The target was the bacterial protease synthase and sporulation negative regulatory protein PAI 1, with the sequence: MSVSLRELTVADAAVLRNISIATFTETFADSNSTADMALYIAQRFSEDQLAQELANPESFFYTAEVQGQTVGYLKLNTGGAQTEPQQENALEIERIYVLGTHYGHGVGQALYQHALTIANQRAASYIWLGVWEHNHRALRFYQKNGFTAFGQHIFRLGDDEQTDILMKHDLNH

The starting binder was a nanobody, numbered here sequentially along its chain: QVQLQESGGGLVQAGGSLRLSCAASGSISSRYYVGWYRQAPGKQREFVAISKGEIISYAGSVKGRFTISRDNAKNTVYLQMNSLEPEDTAVYYCNVMGRRRDYWGQGTQVTVSA

Co-folded model of the target and the binder:
């Protein structure tokens, strides 16, 4: 089964919206009402918001396609678009998602390998991401791929705290 | 243990202005989505405005009249509402989206009289 990747432009906001909604829905629909899901979709995935993201020259989006079907997507950031203070030329994987119908078909690996290709093409000093501290499968996956923890981000509101582990993979030059 | 607290609502005549504030009890850096939502009597809650970093988006019904902004030093999000219409009458809610859950304020009433 062949996986093909395509870079998105501002003209692709609807394509990005559709795959973003599909992957978000798979993750959160079982724990939310239909009304709440509609609210979250309107909040996170308006075409206007996604068009603004696509127009940012420091953000890069790709879809993964299998037999003409969009089954996953990738968002990469560099420079000031990165969600944490980092070196200007570092590359962040902000979003990497695959539809459940295509788990175990190499789509996630294809998206990740593409992120590495882009990082090398741009001469990035490292590629990095944040992983929720309790997502042990993702932590193990990135450790296996040469990532190491190098920091953390703590989101705090009142007494509630959520921690992401910042992981990076240094790239040679 | 108040996480988000809205203020600035009230009664205003059509064509008037109000500025809503949402004070957060912790850091709301530009990396997180913050937003304003509203719920009119008998209707579902609806999106009004959202901000994350340089990205700002508005519901079509308020675009050009409302402005979302934030003051990170004060952990506060604002909604400037100009050219108010009776159809803007609602309870307005502040929202901050965390990684695994979102957070809502208690809401502040805005009433726009003809």
């Amino acid at each position: 089964m062949s996986v093909s990747l395509r870079e998105l432009t501002v003209a692709d906001a609807a394509v990005l919206r559709n795959i973003s909604i599909a992957t978000f829905t798979e993750t959160f629909a079982d724990s939310n009402s239909t009304a709440d899901m509609a609210l979250y979709i309107a909040q996170r995935f308006s075409e206007d918001q996604l068009a603004q993201e696509l127009a940012n020259p420091e953000s890069f989006f790709y879809t993964a396609e299998v037999q003409g079907q969009t089954v996953g997507y990738l968002k990469l950031n560099t420079g000031g678009a990165q969600t944490e203070p980092q070196q200007e030329n570092a590359l962040e994987i902000e979003r990497i998602y695959v539809l459940g119908t295509h788990y175990g078909h190499g789509v996630g690996q294809a998206l990740y390998q593409h992120a590495l290709t882009i990082a090398n093409q741009r001469a990035a000093s490292y590629i990095w991401l944040g992983v929720w501290e309790h997502n042990h499968r993702a932590l193990r996956f990135y450790q296996k791929n040469g990532f190491t923890a190098f920091g953390q981000h703590i989101f705090r509101l009142g007494d509630d705290e959520q921690t992401d582990i910042l992981m990076k993979h240094d790239l040679n030059h | 243990q108040v996480q988000l607290q809205e203020s600035g609502g009230g009664l205003v005549q059509a064509g008037g202005s109000l500025r809503l504030s949402c004070a957060a009890s912790g850091s709301i850096s530009s990396r997180y989505y913050v937003g304003w939502y509203r719920q009119a009597p008998g209707k579902q809650r609806e999106f009004v405005a959202i901000s994350k970093g340089e990205i700002i988006s508005y519901a079509g019904s308020v675009k050009g009249r409302f402005t979302i902004s934030r003051d990170n030093a004060k952990n506060t999000v604002y909604l400037q509402m100009n050219s108010l219409e009776p159809e803007d009458t609602a309870v307005y809610y502040c929202n901050v989206m965390g990684r695994r859950r979102d957070y809502w304020g208690q809401g502040t009433q805005v009433t726009v009289s003809a």

The site spanned a helical region of the target, including Y40, Q43 and R44, and a stretch of strand from H153 to L157, with acidic residues such as E84, E94 and D160 nearby. The nanobody met it with all three CDR loops and part of its framework. Nothing here was measured: the structures were computed, and every judgement of binding was inferred from them. Each step mutated the parent sequence, meaning the best design up to that point, and was compared with it.

The first step, I50Y in CDR2, was predicted to be harmful. The isoleucine had rested against target Q43, whereas the tyrosine variant could not be placed reliably on the target. A large, rigid ring may not have fitted the space filled by a compact aliphatic group, and the mutation was dropped.

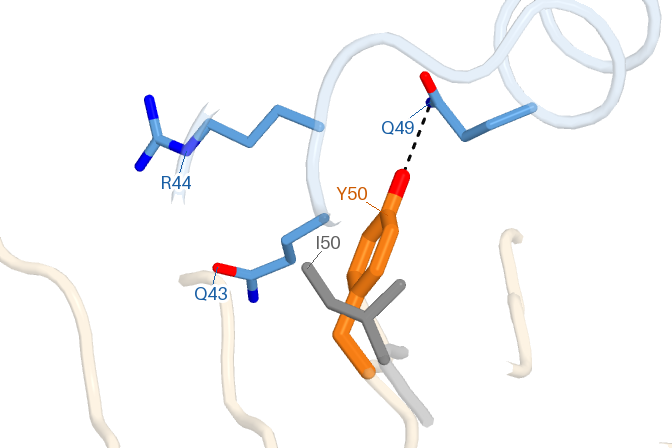
I50Y beside target Q43, R44 and Q49, with the old side chain gray, the new one orange and target residues blue, as in all close-ups. The close-ups each come from a single predicted structure, whose polar contacts are dashed; some don't hold up in repeat predictions, and the text doesn't count them.

Pairing R31S in CDR1 with R101S in CDR3 was predicted to be harmful. Binder R31 had lain against target T83, E84 and H153 and formed a salt bridge with E84, while R101 had paired with target D160. Serine has neither the charge nor the reach for these interactions. No dependable complex emerged, and the cost could not be divided between the two discarded mutations.

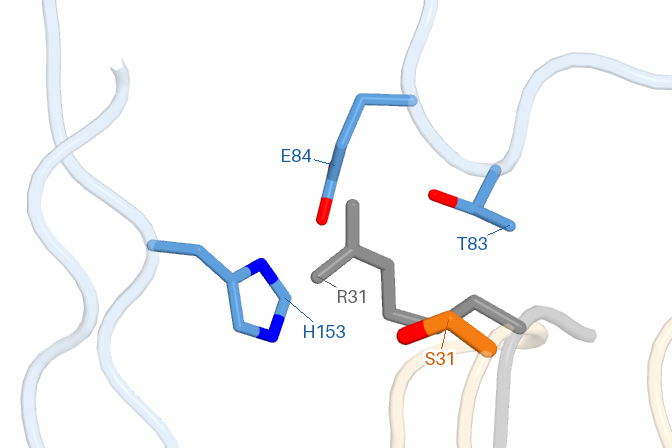
R31S with target T83, E84 and H153.

R31S was next combined with Y103V in CDR3, with an outcome predicted to be harmful. The tyrosine had covered target F155, L157 and D160 and hydrogen-bonded to D160, which a short valine could hardly reproduce. The binding mode again became uncertain, and the pair was rejected. R31S was common to both serine variants but was never tested alone.

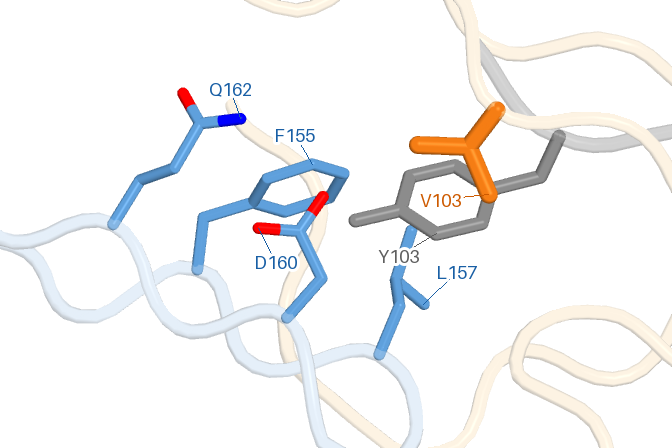
Y103V with target F155, L157, D160 and Q162.

K52F, in CDR2, was predicted to be very harmful. The lysine had formed a salt bridge with target E94, despite lying near the like charge of target R95. With phenylalanine there was no credible docked structure, suggesting that the ion pair outweighed the repulsion or that a bulky nonpolar ring suited this charged patch poorly. Lysine was retained.

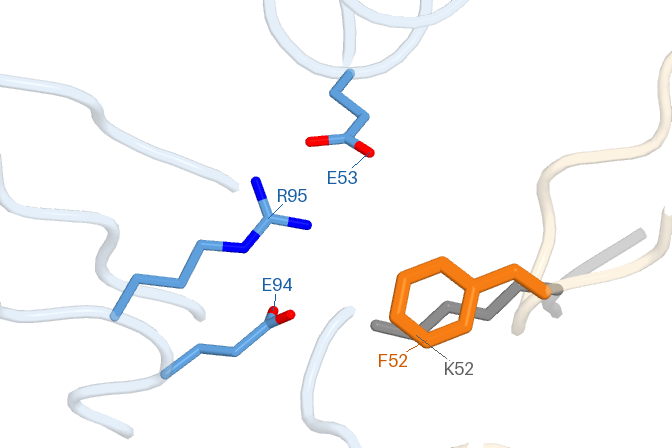
K52F with target E53, E94 and R95.

The CDR3 mutation R100V was predicted to be harmless, though no improvement. Arginine had touched target W132 and Q162, and valine kept only the Q162 contact. Neither the charge nor the length of this side chain appeared essential, but with nothing gained the parent sequence stood.

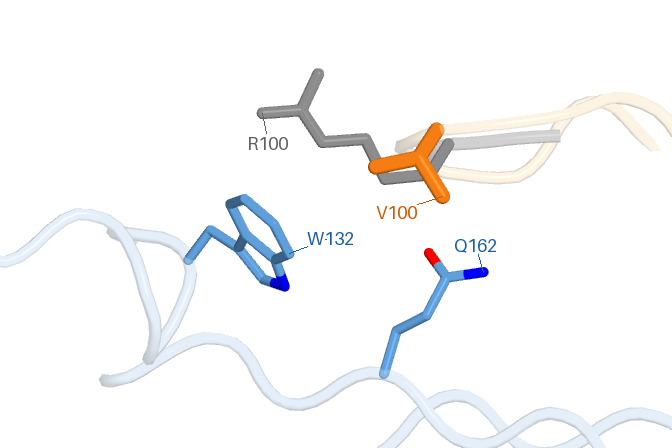
R100V with target W132 and Q162.

At the base of CDR3, N95F was predicted to be harmful. The asparagine had hydrogen-bonded to target Q43, which a phenylalanine side chain cannot do, and the variant found no well-defined position on the target. The added bulk may have mattered as much as the lost bond. The mutation was not kept.

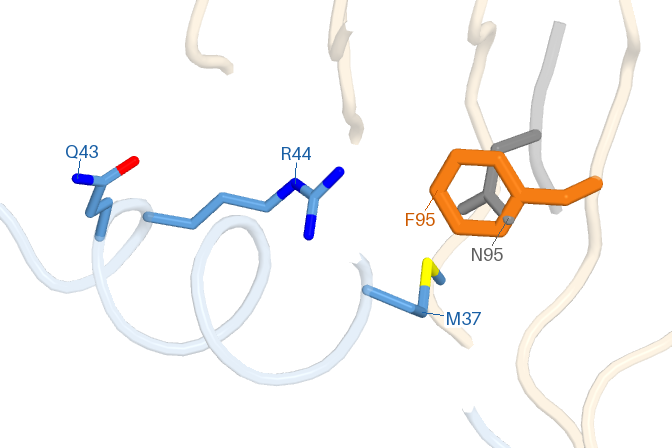
N95F with target M37, Q43 and R44.

D102M, further along CDR3, was predicted to be helpful. Aspartate had touched only target Y40, while methionine reached target F24, N32, D36 and Y40 and made a backbone hydrogen bond to N32. A flexible nonpolar chain plausibly suited the aromatic rings better, and it removed a negative charge from the vicinity of D36. In the framework, binder W104 gained a hydrogen bond to target D36, and F47 replaced Y37 against target Q43. This variant became the parent sequence.

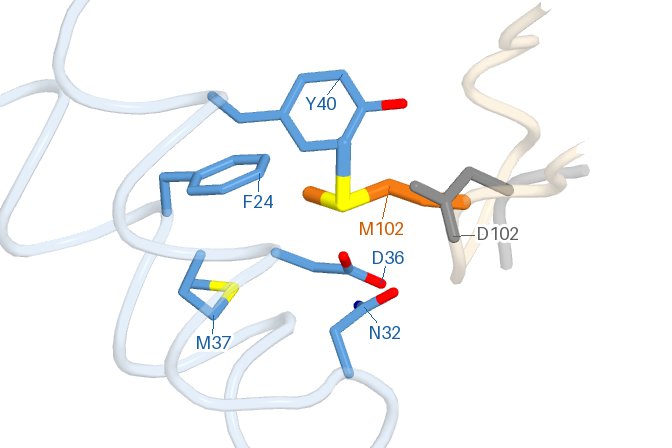
D102M with target F24, N32, D36, M37 and Y40.

The conservative exchange R100K was predicted to be harmless. Contact with target W132 gave way to contact with D160 and backbone hydrogen bonds to target S31, N32 and D160. Because such bonds need no particular side chain, the result agreed with the tolerance seen for valine. The parent sequence was unchanged.

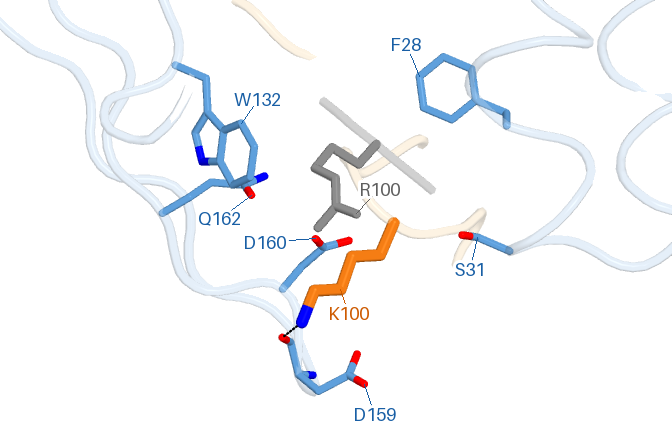
R100K with target F28, S31, W132, D160 and Q162.

Together, I56V in CDR2 and Y103W in CDR3 were predicted to be harmless. Binder I56 had only grazed target Q52, and valine made no lasting contact. Tryptophan still lay against target L157 and D160, though without the F155 contact or the hydrogen bond to D160. Another large aromatic therefore seemed acceptable at 103, but neither mutation was carried forward.

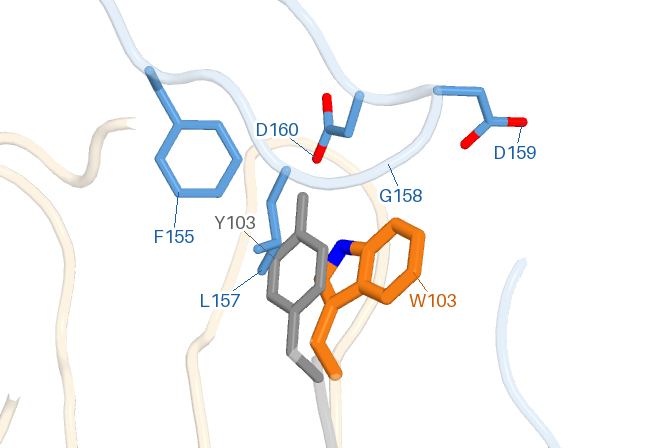
Y103W with target F155, L157 and D160.

N95K was predicted to be harmful. In this parent sequence the asparagine merely brushed target Y40, as did the lysine, so direct contacts did not explain the result. Both replacements at 95 were larger than asparagine, which hinted at limited room beneath the loop. Asparagine stayed.

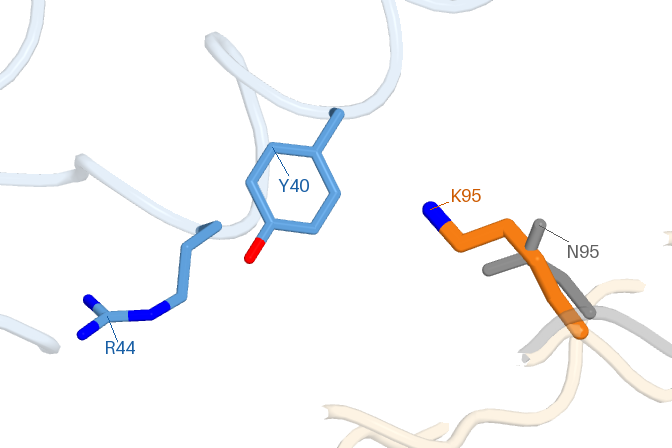
N95K with target Y40 and R44.

Two CDR3 mutations, M97L and R101K, were jointly predicted to be helpful. Leucine kept methionine's contacts with target F24, F28 and Y40 but not R44. Lysine gave up the salt bridge to target D160 and only skimmed target F28, S31 and N32. These losses did not account for the gain, which may have arisen in CDR1: binder S27 formed a backbone-to-backbone hydrogen bond with target R156, while I28 and S29 settled against target F155 and H153. Both mutations entered the parent sequence, although neither could be credited separately.

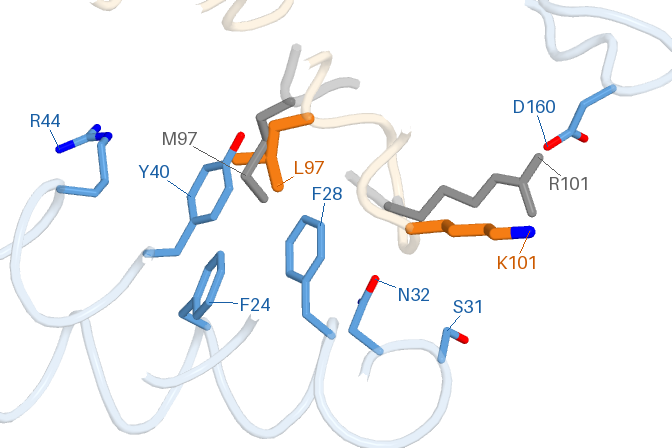
M97L and R101K with target F24, F28, Y40, R44 and D160.

The combination of Y33L in CDR1 with L97R and R99G in CDR3 was predicted to be very harmful. Leucine at 33 still touched target R44 but lacked tyrosine's hydrogen bond to it. Arginine at 97 lost target F28 and brought a charge against target F24 and Y40, and glycine at 99 gave up target W132. The nanobody shifted, losing the contacts of S27, I28 and S29 with the target strand and bringing binder K52 near the like charge of target R44. Any of the three could have contributed, and all were discarded.

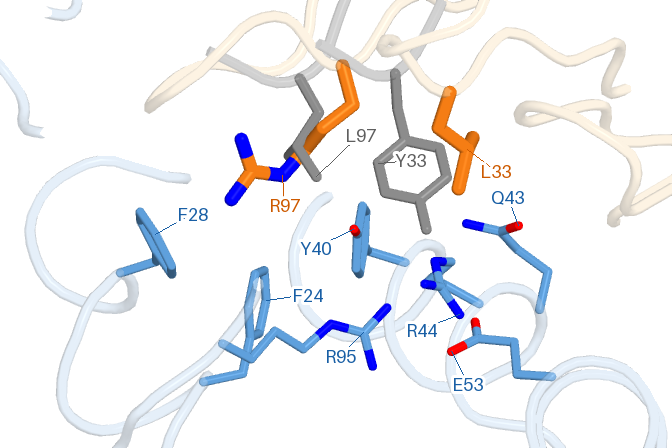
L97R and Y33L with target F24, F28, Y40, R44 and R95.

The reversion M102D was predicted to be very harmful. Methionine had been in contact with target F24, N32, D36, M37 and Y40, whereas aspartate retained only Y40 and lost the backbone hydrogen bond to N32. Position 102 had now been changed alone in both directions, and both comparisons favored methionine, probably because it filled a partly hydrophobic recess. It remained in place.

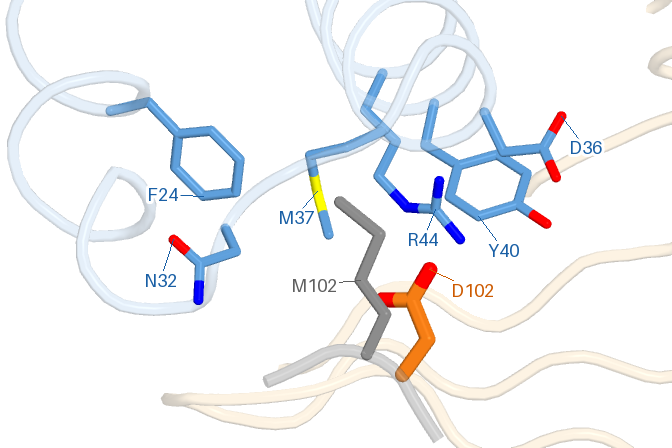
M102D with target F24, N32, D36, M37 and Y40.

In CDR1, G26I was predicted to be harmful. Glycine had made a backbone-to-backbone hydrogen bond with target R156. Isoleucine lay against target F155 and R156 instead, and binder S27, I28 and S29 lost their contacts with that strand. A β-branched residue may have prevented the backbone shape needed for this pairing, so that added side-chain contact came at a net cost. Glycine was kept.

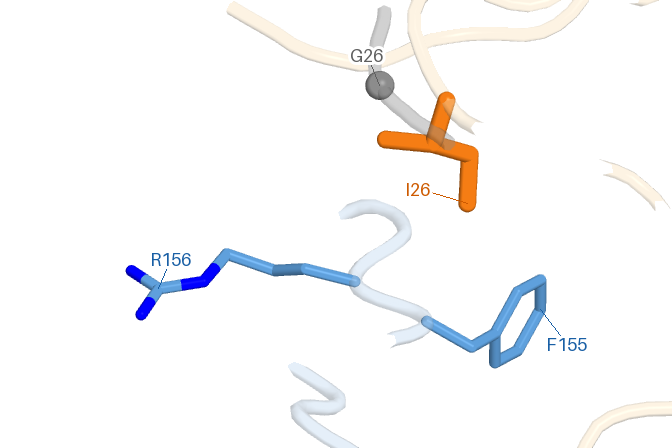
G26I with target F155 and R156.

S57N, in CDR2, was predicted to be helpful. Serine had hydrogen-bonded to target Q49, while asparagine made only glancing contact with target Q49 and Q52, and binder Y103 lost its contact with target F155. The contacts offered no explanation for the improvement, but the variant became the parent sequence.

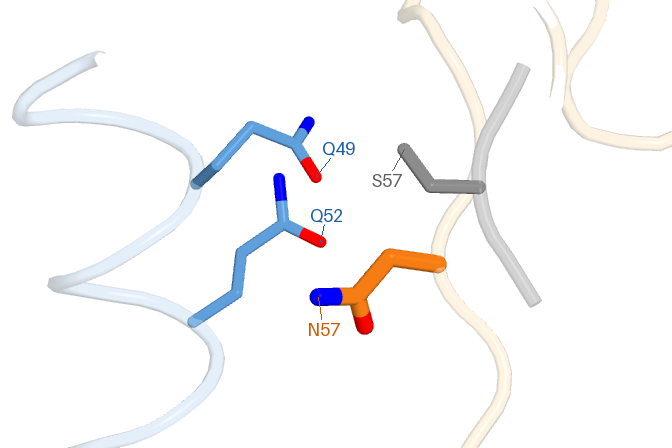
S57N with target Q49 and Q52.

Y32Q, G53V and R100K, one in each CDR, were together predicted to be helpful. Glutamine at 32 stayed against target F155 but lost tyrosine's contact and hydrogen bond with target D164. Valine at 53 rested on target T83, which glycine had scarcely reached, and lysine at 100 preserved a backbone hydrogen bond to target N32. Binder S30 also gained a hydrogen bond to the T83 backbone, and E54 met target A81. Closer fit against this target loop was a plausible cause, especially as R100K alone had been neutral in an earlier parent sequence, but no single mutation could be credited. All three were adopted.

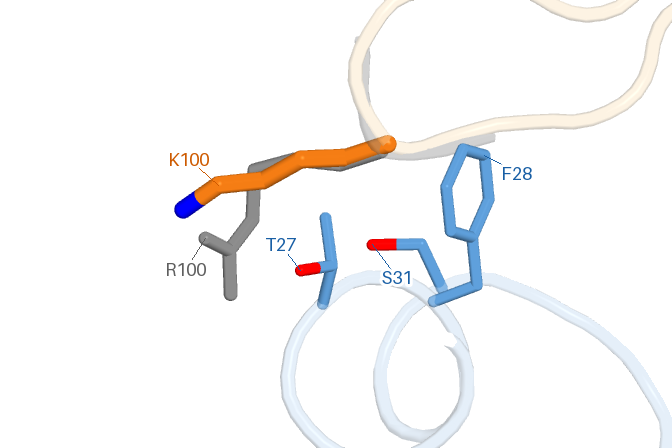
R100K with target T27, F28 and S31.

The reversions N57S and L97M, combined with K100P, were predicted to be very harmful. Serine kept the hydrogen bond that asparagine by then made to target Q49, but with less surrounding contact. Methionine touched target F24, F28 and Y40 just as leucine had. Proline retained the backbone bond to target N32 and met target F28 and S31, while binder M102 lost target F24 and binder R45 lost target L39. Such modest changes poorly explained so large a decline. Proline may have strained CDR3, but the step also undid two mutations from earlier improvements, and it was rejected.

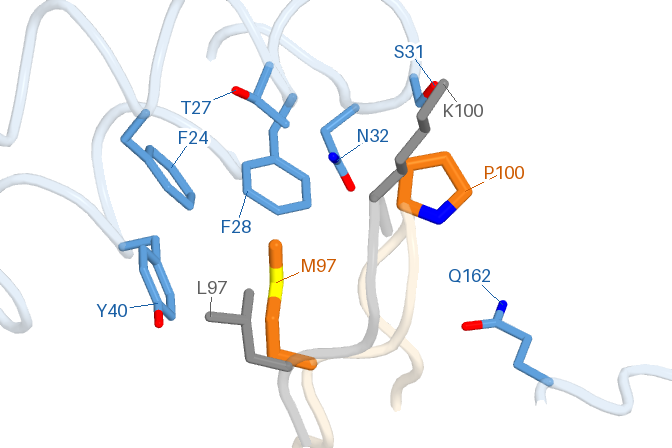
L97M and K100P with target F24, F28, S31, N32 and Y40.

The best design thus carried Y32Q, G53V, S57N, M97L, R100K, R101K and D102M. It was predicted to bind far better than the starting nanobody, with a confidently modelled interface.

Its sequence was: QVQLQESGGGLVQAGGSLRLSCAASGSISSRQYVGWYRQAPGKQREFVAISKVEIINYAGSVKGRFTISRDNAKNTVYLQMNSLEPEDTAVYYCNVLGRKKMYWGQGTQVTVSA

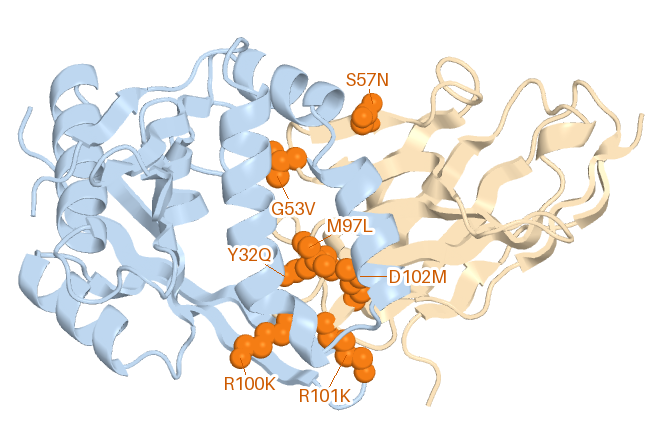
The whole final complex, with the target pale blue, the binder pale orange and side chains that differ from the start as orange spheres.

Overall, the predictions favored nonpolar CDR3 side chains against the target's F24, F28 and Y40. Methionine at binder position 102 had the clearest support, with leucine beside it at 97. Along the target strand from H153 to L157, they favored glycine at binder position 26, apparently allowing CDR1 to pair with the backbone of R156, and a large aromatic at 103. Lysine at 52 was preferred opposite target E94, as were isoleucine at 50 and asparagine at 57 and 95. Support for binder R31, Y33 and V53 came only from combined mutations. Position 100 tolerated valine, lysine or arginine, and the salt bridge from 101 to target D160 appeared dispensable.

The predictions argued against aspartate at 102, aromatic rings at 50 and 52, larger residues at 95 and isoleucine at 26. Less certainly, they disfavored serine at 31, valine at 103, arginine at 97 and proline at 100, each of which appeared only alongside other mutations.